Target, the HTH luxR-type domain-containing protein from Candidatus Yonathbacteria bacterium: MPHISPRKVNKQVLEKIYKLLFSAVSDRSISKKQQQAAFGELLTPTEKIMLGKRLAAVSMLSQGTSPYRVGKVLQLSETTTAKFQIKLKNGKFSNTSKLSKVLNKGPLQRYIENLFKPLPRYGTSPASLFKK
Starting binder, a 94-residue minibinder built from four helices: GELSPPEQTVLRVAAAALLFQSMASDLVEEARENNPEASPELTEAVEGAARSFFKALLNARLNGGNEEAFWDAWDDDDDDDELEDLIERALRRS

The two are predicted to dock like this:
């Protein structure tokens, strides 16, 4: 009698989702503006802000900024930023730190900064970009 | 064929993480044109950051968008078993 495990089925579904989505995102016929618009549709405004804060906090902490100052700049509790610093010291953000140290302050920093700004025209939907 | 609501949630979070990875890879490729010696290490870093983002976003949605849940799930050295457990938990929710 075969034993069916929800974990086995879920793992296979996950693998297919990863492969399907990676193929769709790698499609070069989708412009960078369309990718950014799709990304913004998939996240709430709060989630976009939290992503930006995550990236900025790791960057600032890896450069030696104190948890107190990071919390003031990014409007995070000192307890939260202290947790990030502990994780960073334990090697938990090694990939993000490498990325932030190698890239110039230009496009990545501007992307992070744009996540904290209000949208110029609220209610504009990028969904129409996918009607073709 | 149609995806259940939990499967749709996982799919949307995965799509967001892969779009983040794609945009970050484009930035790395642009920077690599000015410093070609760093390519392999940057590719691995982008992939790991995207996995960490996937995990944090999924955990936040499992907890009603709670900001603490988002921050508690930060882990740059993702364990595939931890991510699989989180996804399995998401898929079990109705």
């Amino acid at each position: 009698m075969p034993h069916i495990s929800p974990r086995k089925v879920n793992k296979q579904v996950l693998e297919k989702i990863y492969k399907l989505l990676f193929s769709a995102v790698s499609d070069r016929s989708i412009s960078k503006k369309q990718q950014q618009a799709a990304f913004g549709e998939l996240l709430t405004p709060t989630e976009k802000i939290m992503l930006g804060k995550r990236l900025a906090a790791v960057s600032m902490l890896s450069q030696g900024t104190s948890p107190y100052r990071v919390g003031k700049v990014l409007q995070l509790s000192e307890t939260t930023t202290a947790k990030f610093q502990i994780k960073l010291k334990n090697g938990k953000f090694s990939n993000t730190s490498k990325l932030s140290k190698v890239l110039n302050k230009g496009p990545l920093q501007r992307y992070i900064e744009n996540l904290f700004k209000p949208l110029p025209r609220y209610g504009t939907s990028p969904a129409s970009l996918f009607k073709k | 064929g149609e995806l259940s609501p939990p499967e749709q949630t996982v799919l949307r979070v995965a799509a967001a993480a892969l779009l983040f990875q794609s945009m970050a890879s484009d930035l790395v490729e642009e920077a690599r044109e000015n410093n070609p010696e760093a390519s392999p290490e940057l590719t691995e870093a982008v992939e790991g950051a995207a996995r960490s983002f996937f995990k944090a976003l999924l955990n936040a949605r499992l907890n009603g968008g709670n900001e603490e849940a988002f921050w508690d799930a930060w882990d740059d050295d993702d364990d595939d078993d931890e991510l699989e457990d989180l996804i399995e938990r998401a898929l079990r929710r109705s």

Every structure and every binding effect described here is computed; nothing was measured in a laboratory. Domains of the LuxR type are best known for binding DNA.

The site on the target is mostly helical and has three kinds of surface. One is greasy, formed by V13, L14, I17, Y18, L20, L21 and F22 together with F39, L42, L43, M50 and L51. A second patch, L99, V102, L103, P107 and Y111, lies beyond it. Around these sit positive charges: K83, K87, K92, K98 and R54. Helix 1 of the binder lies along the greasy surface, helices 2 and 3 cover F39 to R54, and the loop after helix 3 reaches K92 and F93. In each round, replacements are tried on the best design so far and compared with it.

Problem: Two positions on the binder's helix 2 change together, E44R/A56K. Do the new positive charges help or hurt?

Solution: The pair is expected to reduce affinity, so the starting design stays the best so far. Before the change, the binder's E44 only grazes target N95 and its A56 only grazes target R54. The new pose is too uncertain to read contacts from. A plausible reason is charge: both replacements add a positive side chain facing a target already rich in lysine and arginine.

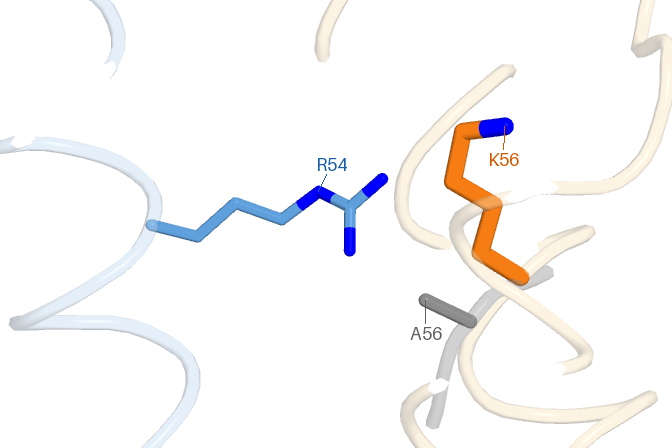
Close-up of A56K, with the old side chain in gray, the new one in orange and target residue R54 in blue. Each close-up shows one of several predicted models, with close polar atoms joined by dashes; the text counts only contacts that most of the models share.

Problem: D75 sits in the binder's loop after helix 3. What does D75E, the same charge on a side chain one carbon longer, do?

Solution: Predicted affinity rises, and D75E is carried forward. The aspartate has only slight contact with target K92 and F93. The glutamate packs against F93 and N95, and its side chain hydrogen-bonds to T96 and to the backbone of S94, N95 and T96, while its own backbone pairs with that of K92. Nearby, binder W74 moves off target R54 and V58 and onto K87 and K92. The extra length probably lets the acid reach partners that aspartate misses.

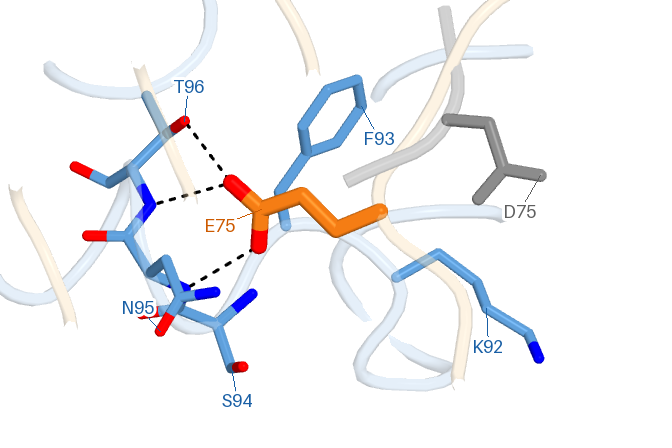
Close-up of D75E with target residues K92, F93, S94, N95 and T96.

Problem: Q21 lies on helix 1 of the binder. How does Q21E, which swaps a neutral side chain for a charged one of similar size, fare?

Solution: The predicted effect is negative, and the best design so far is unchanged. Neither side chain holds a steady contact with the target, so the contacts at this position don't explain the loss. The differences lie elsewhere: binder A73 loses its backbone hydrogen bond to target R54, W74 leaves K92, and F20 trades L55 for F39.

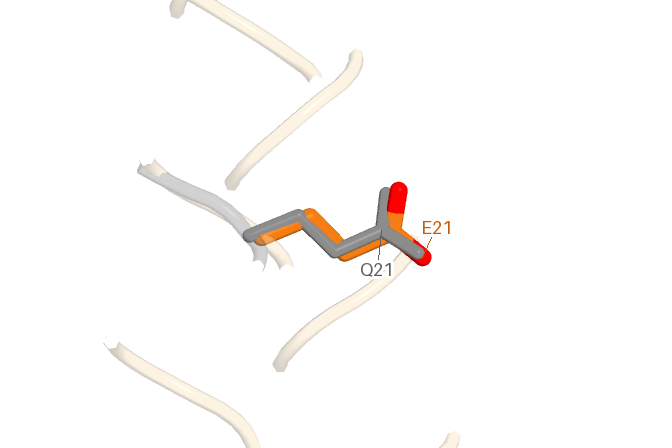
Close-up of Q21E, where no target residue is close enough to be drawn.

Problem: L11 is near the start of the binder's helix 1. Does its branching matter, as tested by L11I?

Solution: Hardly at all: L11I is predicted to be tolerated, with affinity about level, and it is not carried forward. The leucine packs on target I17 and L21, and the isoleucine keeps only I17. Small gains appear elsewhere, with binder M23 meeting Y111 and E84 meeting L14. The two side chains are equally greasy and equal in size, which probably explains the small effect.

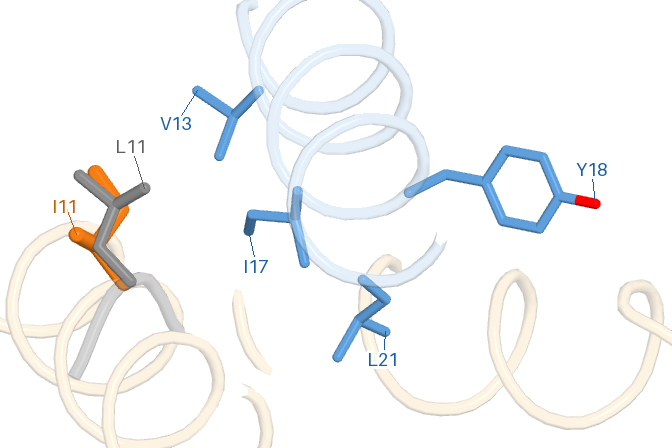
Close-up of L11I with target residues V13, I17, Y18 and L21.

Problem: Two helix 1 positions change at once, L18A/M23Q, one becoming smaller and the other polar. What is the combined effect?

Solution: The pair is predicted to be advantageous and becomes part of the best design so far. Binder L18 packs on target F22 and V25, whereas A18 touches L20 instead. M23 packs on F39; Q23 keeps that contact and adds both packing and a hydrogen bond to Y111. Further up the helix, E7 and L11 gain contact with V13, and L11 with K16. The new hydrogen bond is a likely contributor, but the two replacements were never separated, so neither can claim the gain.

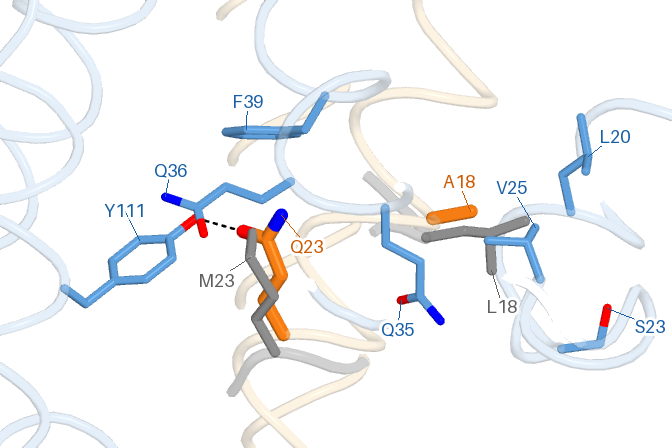
Close-up of L18A and M23Q with target residues L20, S23, V25, Q35, Q36, F39 and Y111.

Problem: A15 is on the binder's helix 1 and L42 in the loop that follows it. What happens with A15L/L42D, which adds bulk at one and charge at the other?

Solution: The pair is predicted to be tolerated, with no clear change, and the best design so far stands. Binder A15 has only slight contact with target L20 and L42, while L15 packs properly on the target's L42. The binder's own residue 42 rests on V102 as leucine and still does as aspartate. Against this, binder L11 lets go of V13 and K16, and A18 of L20. Gains and losses may simply offset each other.

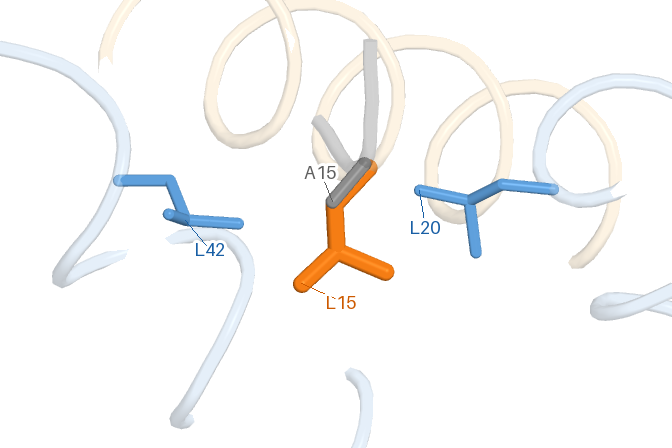
Close-up of A15L with target residues L20 and L42.

Problem: A16 is on helix 1 and W71 on helix 3. Can the binder accept A16I/W71Y, a larger greasy residue and a smaller aromatic one?

Solution: Yes, as far as the model can tell: affinity is expected to hold about steady, and the pair is not carried forward. Binder I16 keeps A16's contacts with target L42 and L43 and adds F39. Y71 keeps K53, L76, T80 and F84 but gives up R54. Tyrosine is still a broad aromatic ring, which may be why so much of the tryptophan's contact survives.

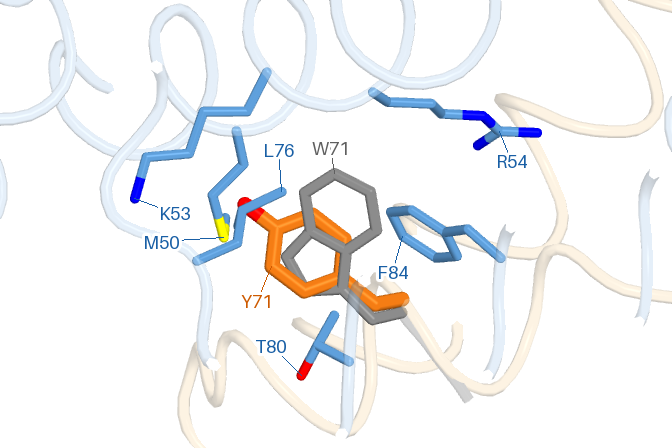
Close-up of W71Y with target residues M50, K53, R54, L76, T80 and F84.

Problem: The same helix 1 position is now tested alone with the other common branched greasy residue. What does A16L do?

Solution: Predicted affinity falls sharply, and A16 stays. The alanine packs on target L42 and L43, but the leucine yields no trustworthy pose, so its contacts can't be compared. Size alone is a poor explanation, since isoleucine is just as large and was tolerated here alongside W71Y. The shape of the side chain may matter, but the contacts do not settle it.

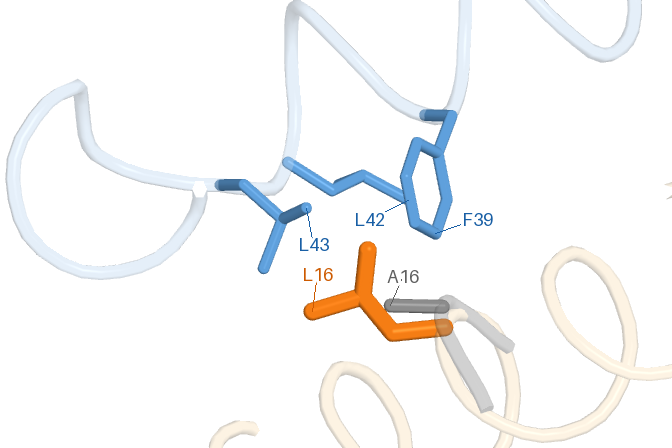
Close-up of A16L with target residues F39, L42 and L43.

Problem: F54 is on the binder's helix 2. Can an acid stand in for the aromatic ring, as in F54D?

Solution: F54D is predicted to be severely damaging and is dropped. The phenylalanine packs on target I17 and L21, two greasy residues. With aspartate the model no longer settles on a reliable pose. The likely reason is that a charged side chain has nothing to pair with in such greasy surroundings.

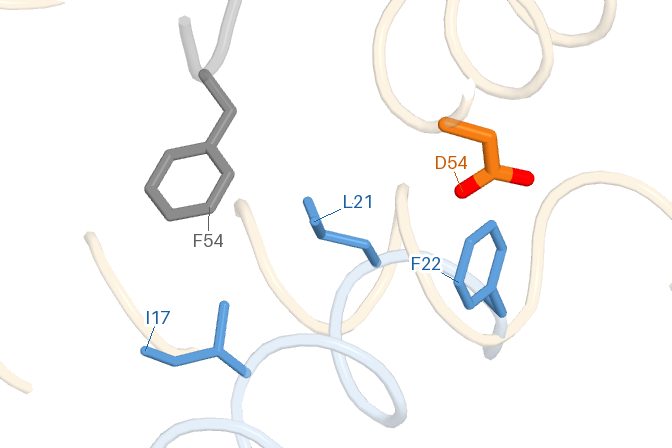
Close-up of F54D, the variant laid onto the earlier design's pose, with target residues I17, L21 and F22.

Problem: Q23 on helix 1 and W74 in the loop after helix 3 are both swapped for greasy, non-aromatic residues, Q23I/W74M. Which way does affinity go?

Solution: It is expected to drop, and the best design so far keeps both original residues. Binder I23 still packs on target F39 and Y111 and adds Q35 and Q36, but cannot hydrogen-bond to Y111. M74 keeps W74's contacts with R54, F84 and F93. Elsewhere, A18 loses L20 and F20 loses L55. The missing hydrogen bond may account for part of the loss, though the share of each replacement is unknown.

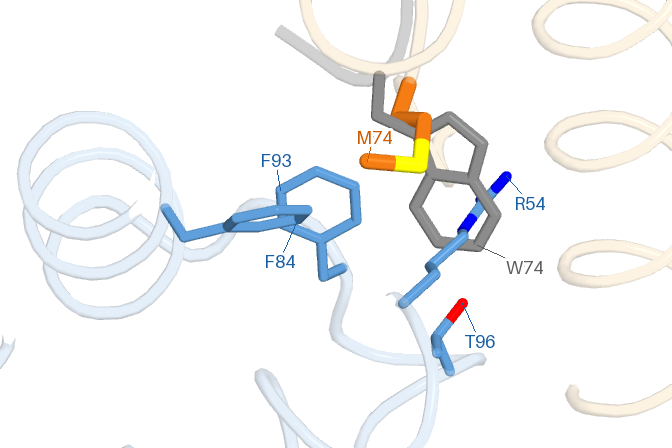
Close-up of W74M with target residues R54, F84, F93 and T96.

Problem: F53 is on helix 2 and E68 on helix 3 of the binder. What is the effect of F53V/E68D, which shortens both side chains?

Solution: The predicted effect is positive, and both replacements are carried forward. This is not obvious from the contacts, which become fewer. Binder F53 packs on target F39, L43 and L51, while V53 keeps only L51, and neighboring F20 also lets go of L51. E68 has no steady contact, and D68 merely grazes T80. The listed contacts don't explain the gain, nor do they show which replacement matters.

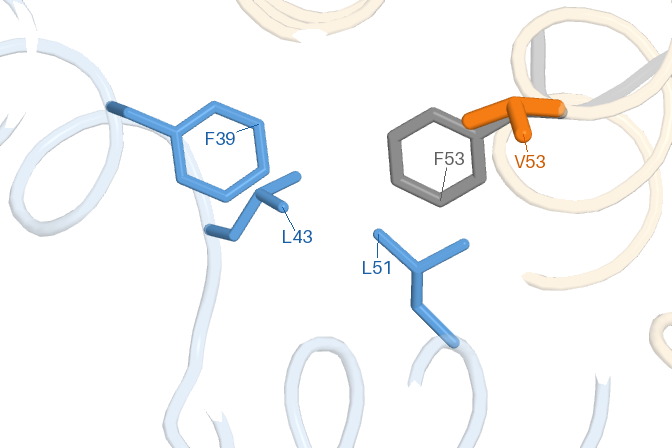
Close-up of F53V with target residues F39, L43 and L51.

Problem: Two positions changed in earlier rounds are revisited together, Q23M on helix 1 and E75D in the loop. Does Q23M/E75D give anything away?

Solution: It does, by prediction: affinity is reduced, and Q23 and E75 remain. Binder M23 packs on target Q35, Q36 and F39 but loses Y111 along with its hydrogen bond. D75 packs only on K92, without E75's hydrogen bonds to the stretch from K92 to T96. A new salt bridge from binder E30 to K32 does not make up for this, and the one from D76 to K92 is lost. The shorter acid probably falls short of its partners, in line with the earlier D75E result.

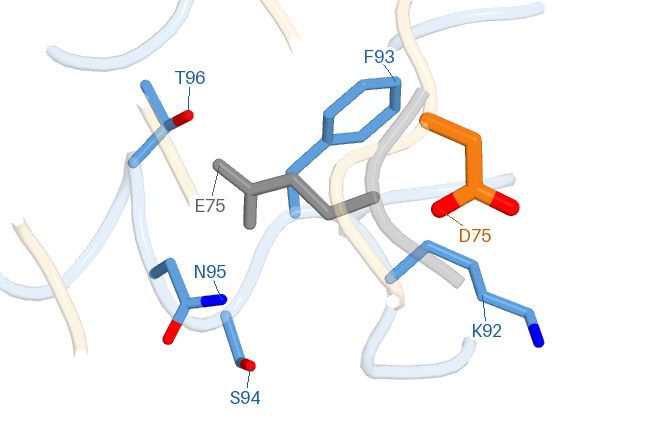
Close-up of E75D with target residues K92, F93, S94, N95 and T96.

Problem: Q21E returns, this time joined by a change on helix 3, W71D. How does Q21E/W71D compare?

Solution: It is predicted to be damaging, and the best design so far is kept. Binder W71 covers target M50, K53, R54, L76, T80 and F84, whereas D71 barely reaches T80. E21 does gain a hydrogen bond to Y18 and packing on F22. The whole pose shifts, so smaller changes elsewhere deserve caution. A small charged side chain probably can't replace the wide contact of the tryptophan.

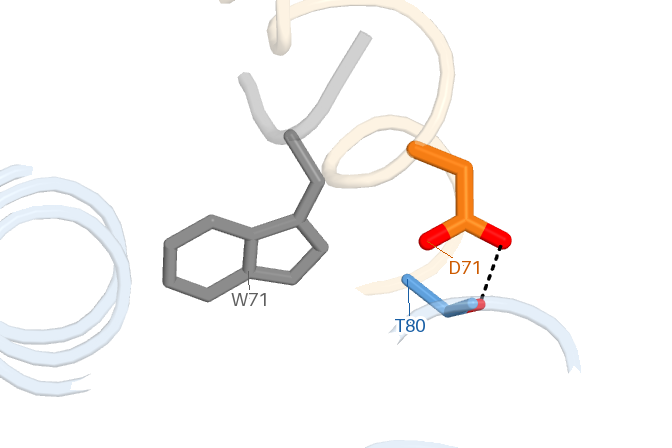
Close-up of W71D, the old binder laid onto the new pose, with target residue T80.

Problem: Two phenylalanines, F20 on helix 1 and F70 on helix 3, each gain a hydroxyl group in F20Y/F70Y. Is that small addition acceptable?

Solution: Predicted affinity falls by a large margin, and both phenylalanines stay. Binder F20 packs on target L55 and Y111, while Y20 only skims F39, L51 and L55. Y70 gains a hydrogen bond to the backbone of M50 and still packs on M50 and R54, but loses L51. The added polarity may suit the greasy surroundings of position 20 poorly, though the two replacements are not separated.

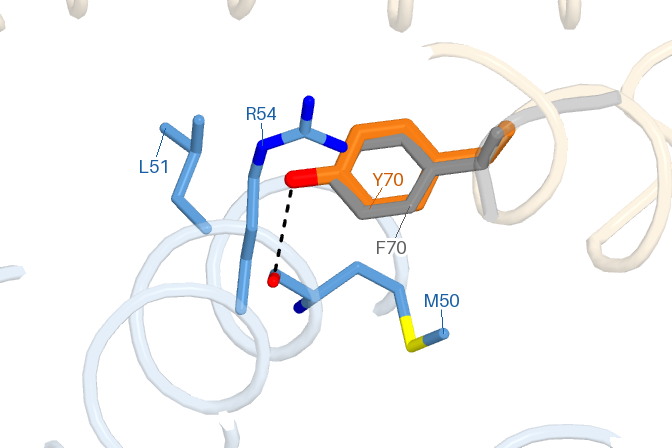
Close-up of F70Y with target residues M50, L51 and R54.

Problem: Both A14 and L19 on helix 1 become valine in A14V/L19V, one growing and one shrinking. Does the helix still fit?

Solution: Apparently not: the pair is expected to reduce affinity strongly and is rejected. Binder A14 packs on target L20 and L21, and V14 keeps only L21. L19 packs on V25, Q35, A38 and F39, and V19 keeps only Q35 and F39. Binder A73 also loses its backbone hydrogen bond to R54. Valine's shorter reach at position 19 is a likely part of the cause, but the pair can't be split.

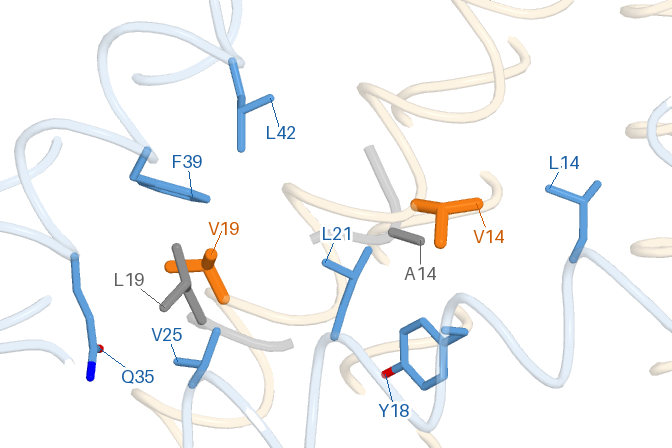
Close-up of A14V and L19V with target residues L14, Y18, L21, V25, Q35, F39 and L42.

Problem: A14 is tried again with a polar residue, together with a charge removed from helix 4, in A14T/E84Q. What is the outcome?

Solution: The pair is predicted to be unfavorable, and A14 and E84 are retained. Binder T14 packs on target I17 but gives up L20 and L21. E84 grazes Y18 and Q84 grazes K11, so little changes there. Threonine's polarity may be a poor match for these greasy neighbors, though E84Q can't be ruled out as a contributor.

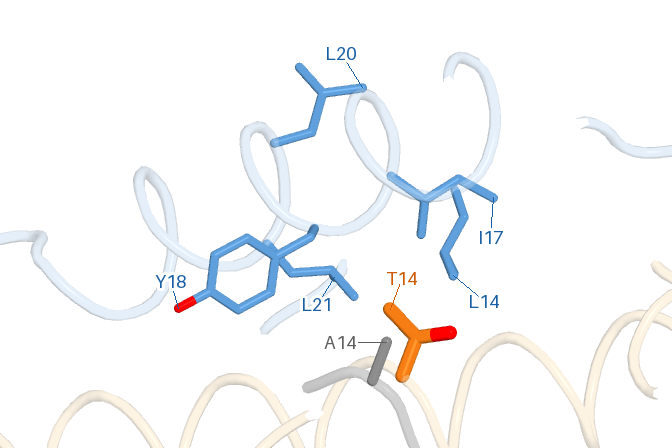
Close-up of A14T with target residues L14, I17, Y18, L20 and L21.

The overall best is the design carrying L18A, M23Q, F53V, E68D and D75E, with a predicted affinity far above that of the start.
Final binder: GELSPPEQTVLRVAAAAALFQSQASDLVEEARENNPEASPELTEAVEGAARSVFKALLNARLNGGNEDAFWDAWEDDDDDDELEDLIERALRRS

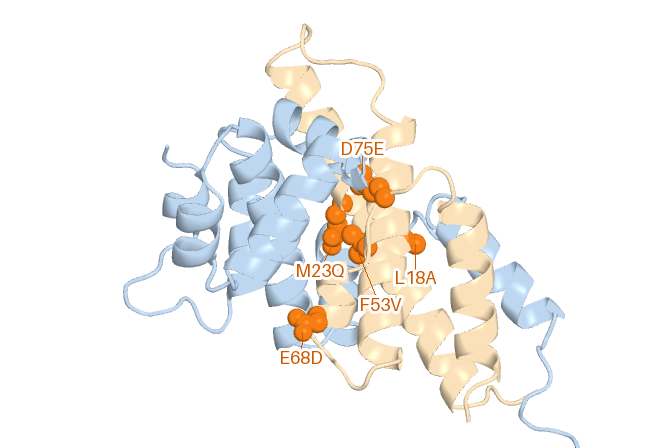
The whole final complex, with the target in pale blue, the binder in pale orange and the side chains that differ from the start shown as orange spheres.

What does this target want from a binder? The predictions favor a helix 1 that is greasy but closely fitted. L19 and F20 are best kept, A14 is best left small, and position 16 suits alanine, tolerates isoleucine in a pair and rejects leucine. Position 11 accepts leucine or isoleucine. At position 23, glutamine's hydrogen bond to target Y111 looks useful, although every test there came with a second replacement.

On helices 2 and 3, F54 needs to stay greasy, and position 71 needs a broad aromatic: tyrosine is tolerated, while aspartate appears harmful. In the loop, the clearest lesson is at position 75, where glutamate, tested alone, outperforms aspartate by reaching the target's K92 to T96 stretch. Acids also suit the target's positive rim, as in the modelled salt bridges from binder D72 to K83 and D76 to K92. The things to avoid are charge against the greasy surface, added positive charge near R54 and K98, and the assumption that more contact always means tighter binding: F53V/E68D is predicted to help while touching less.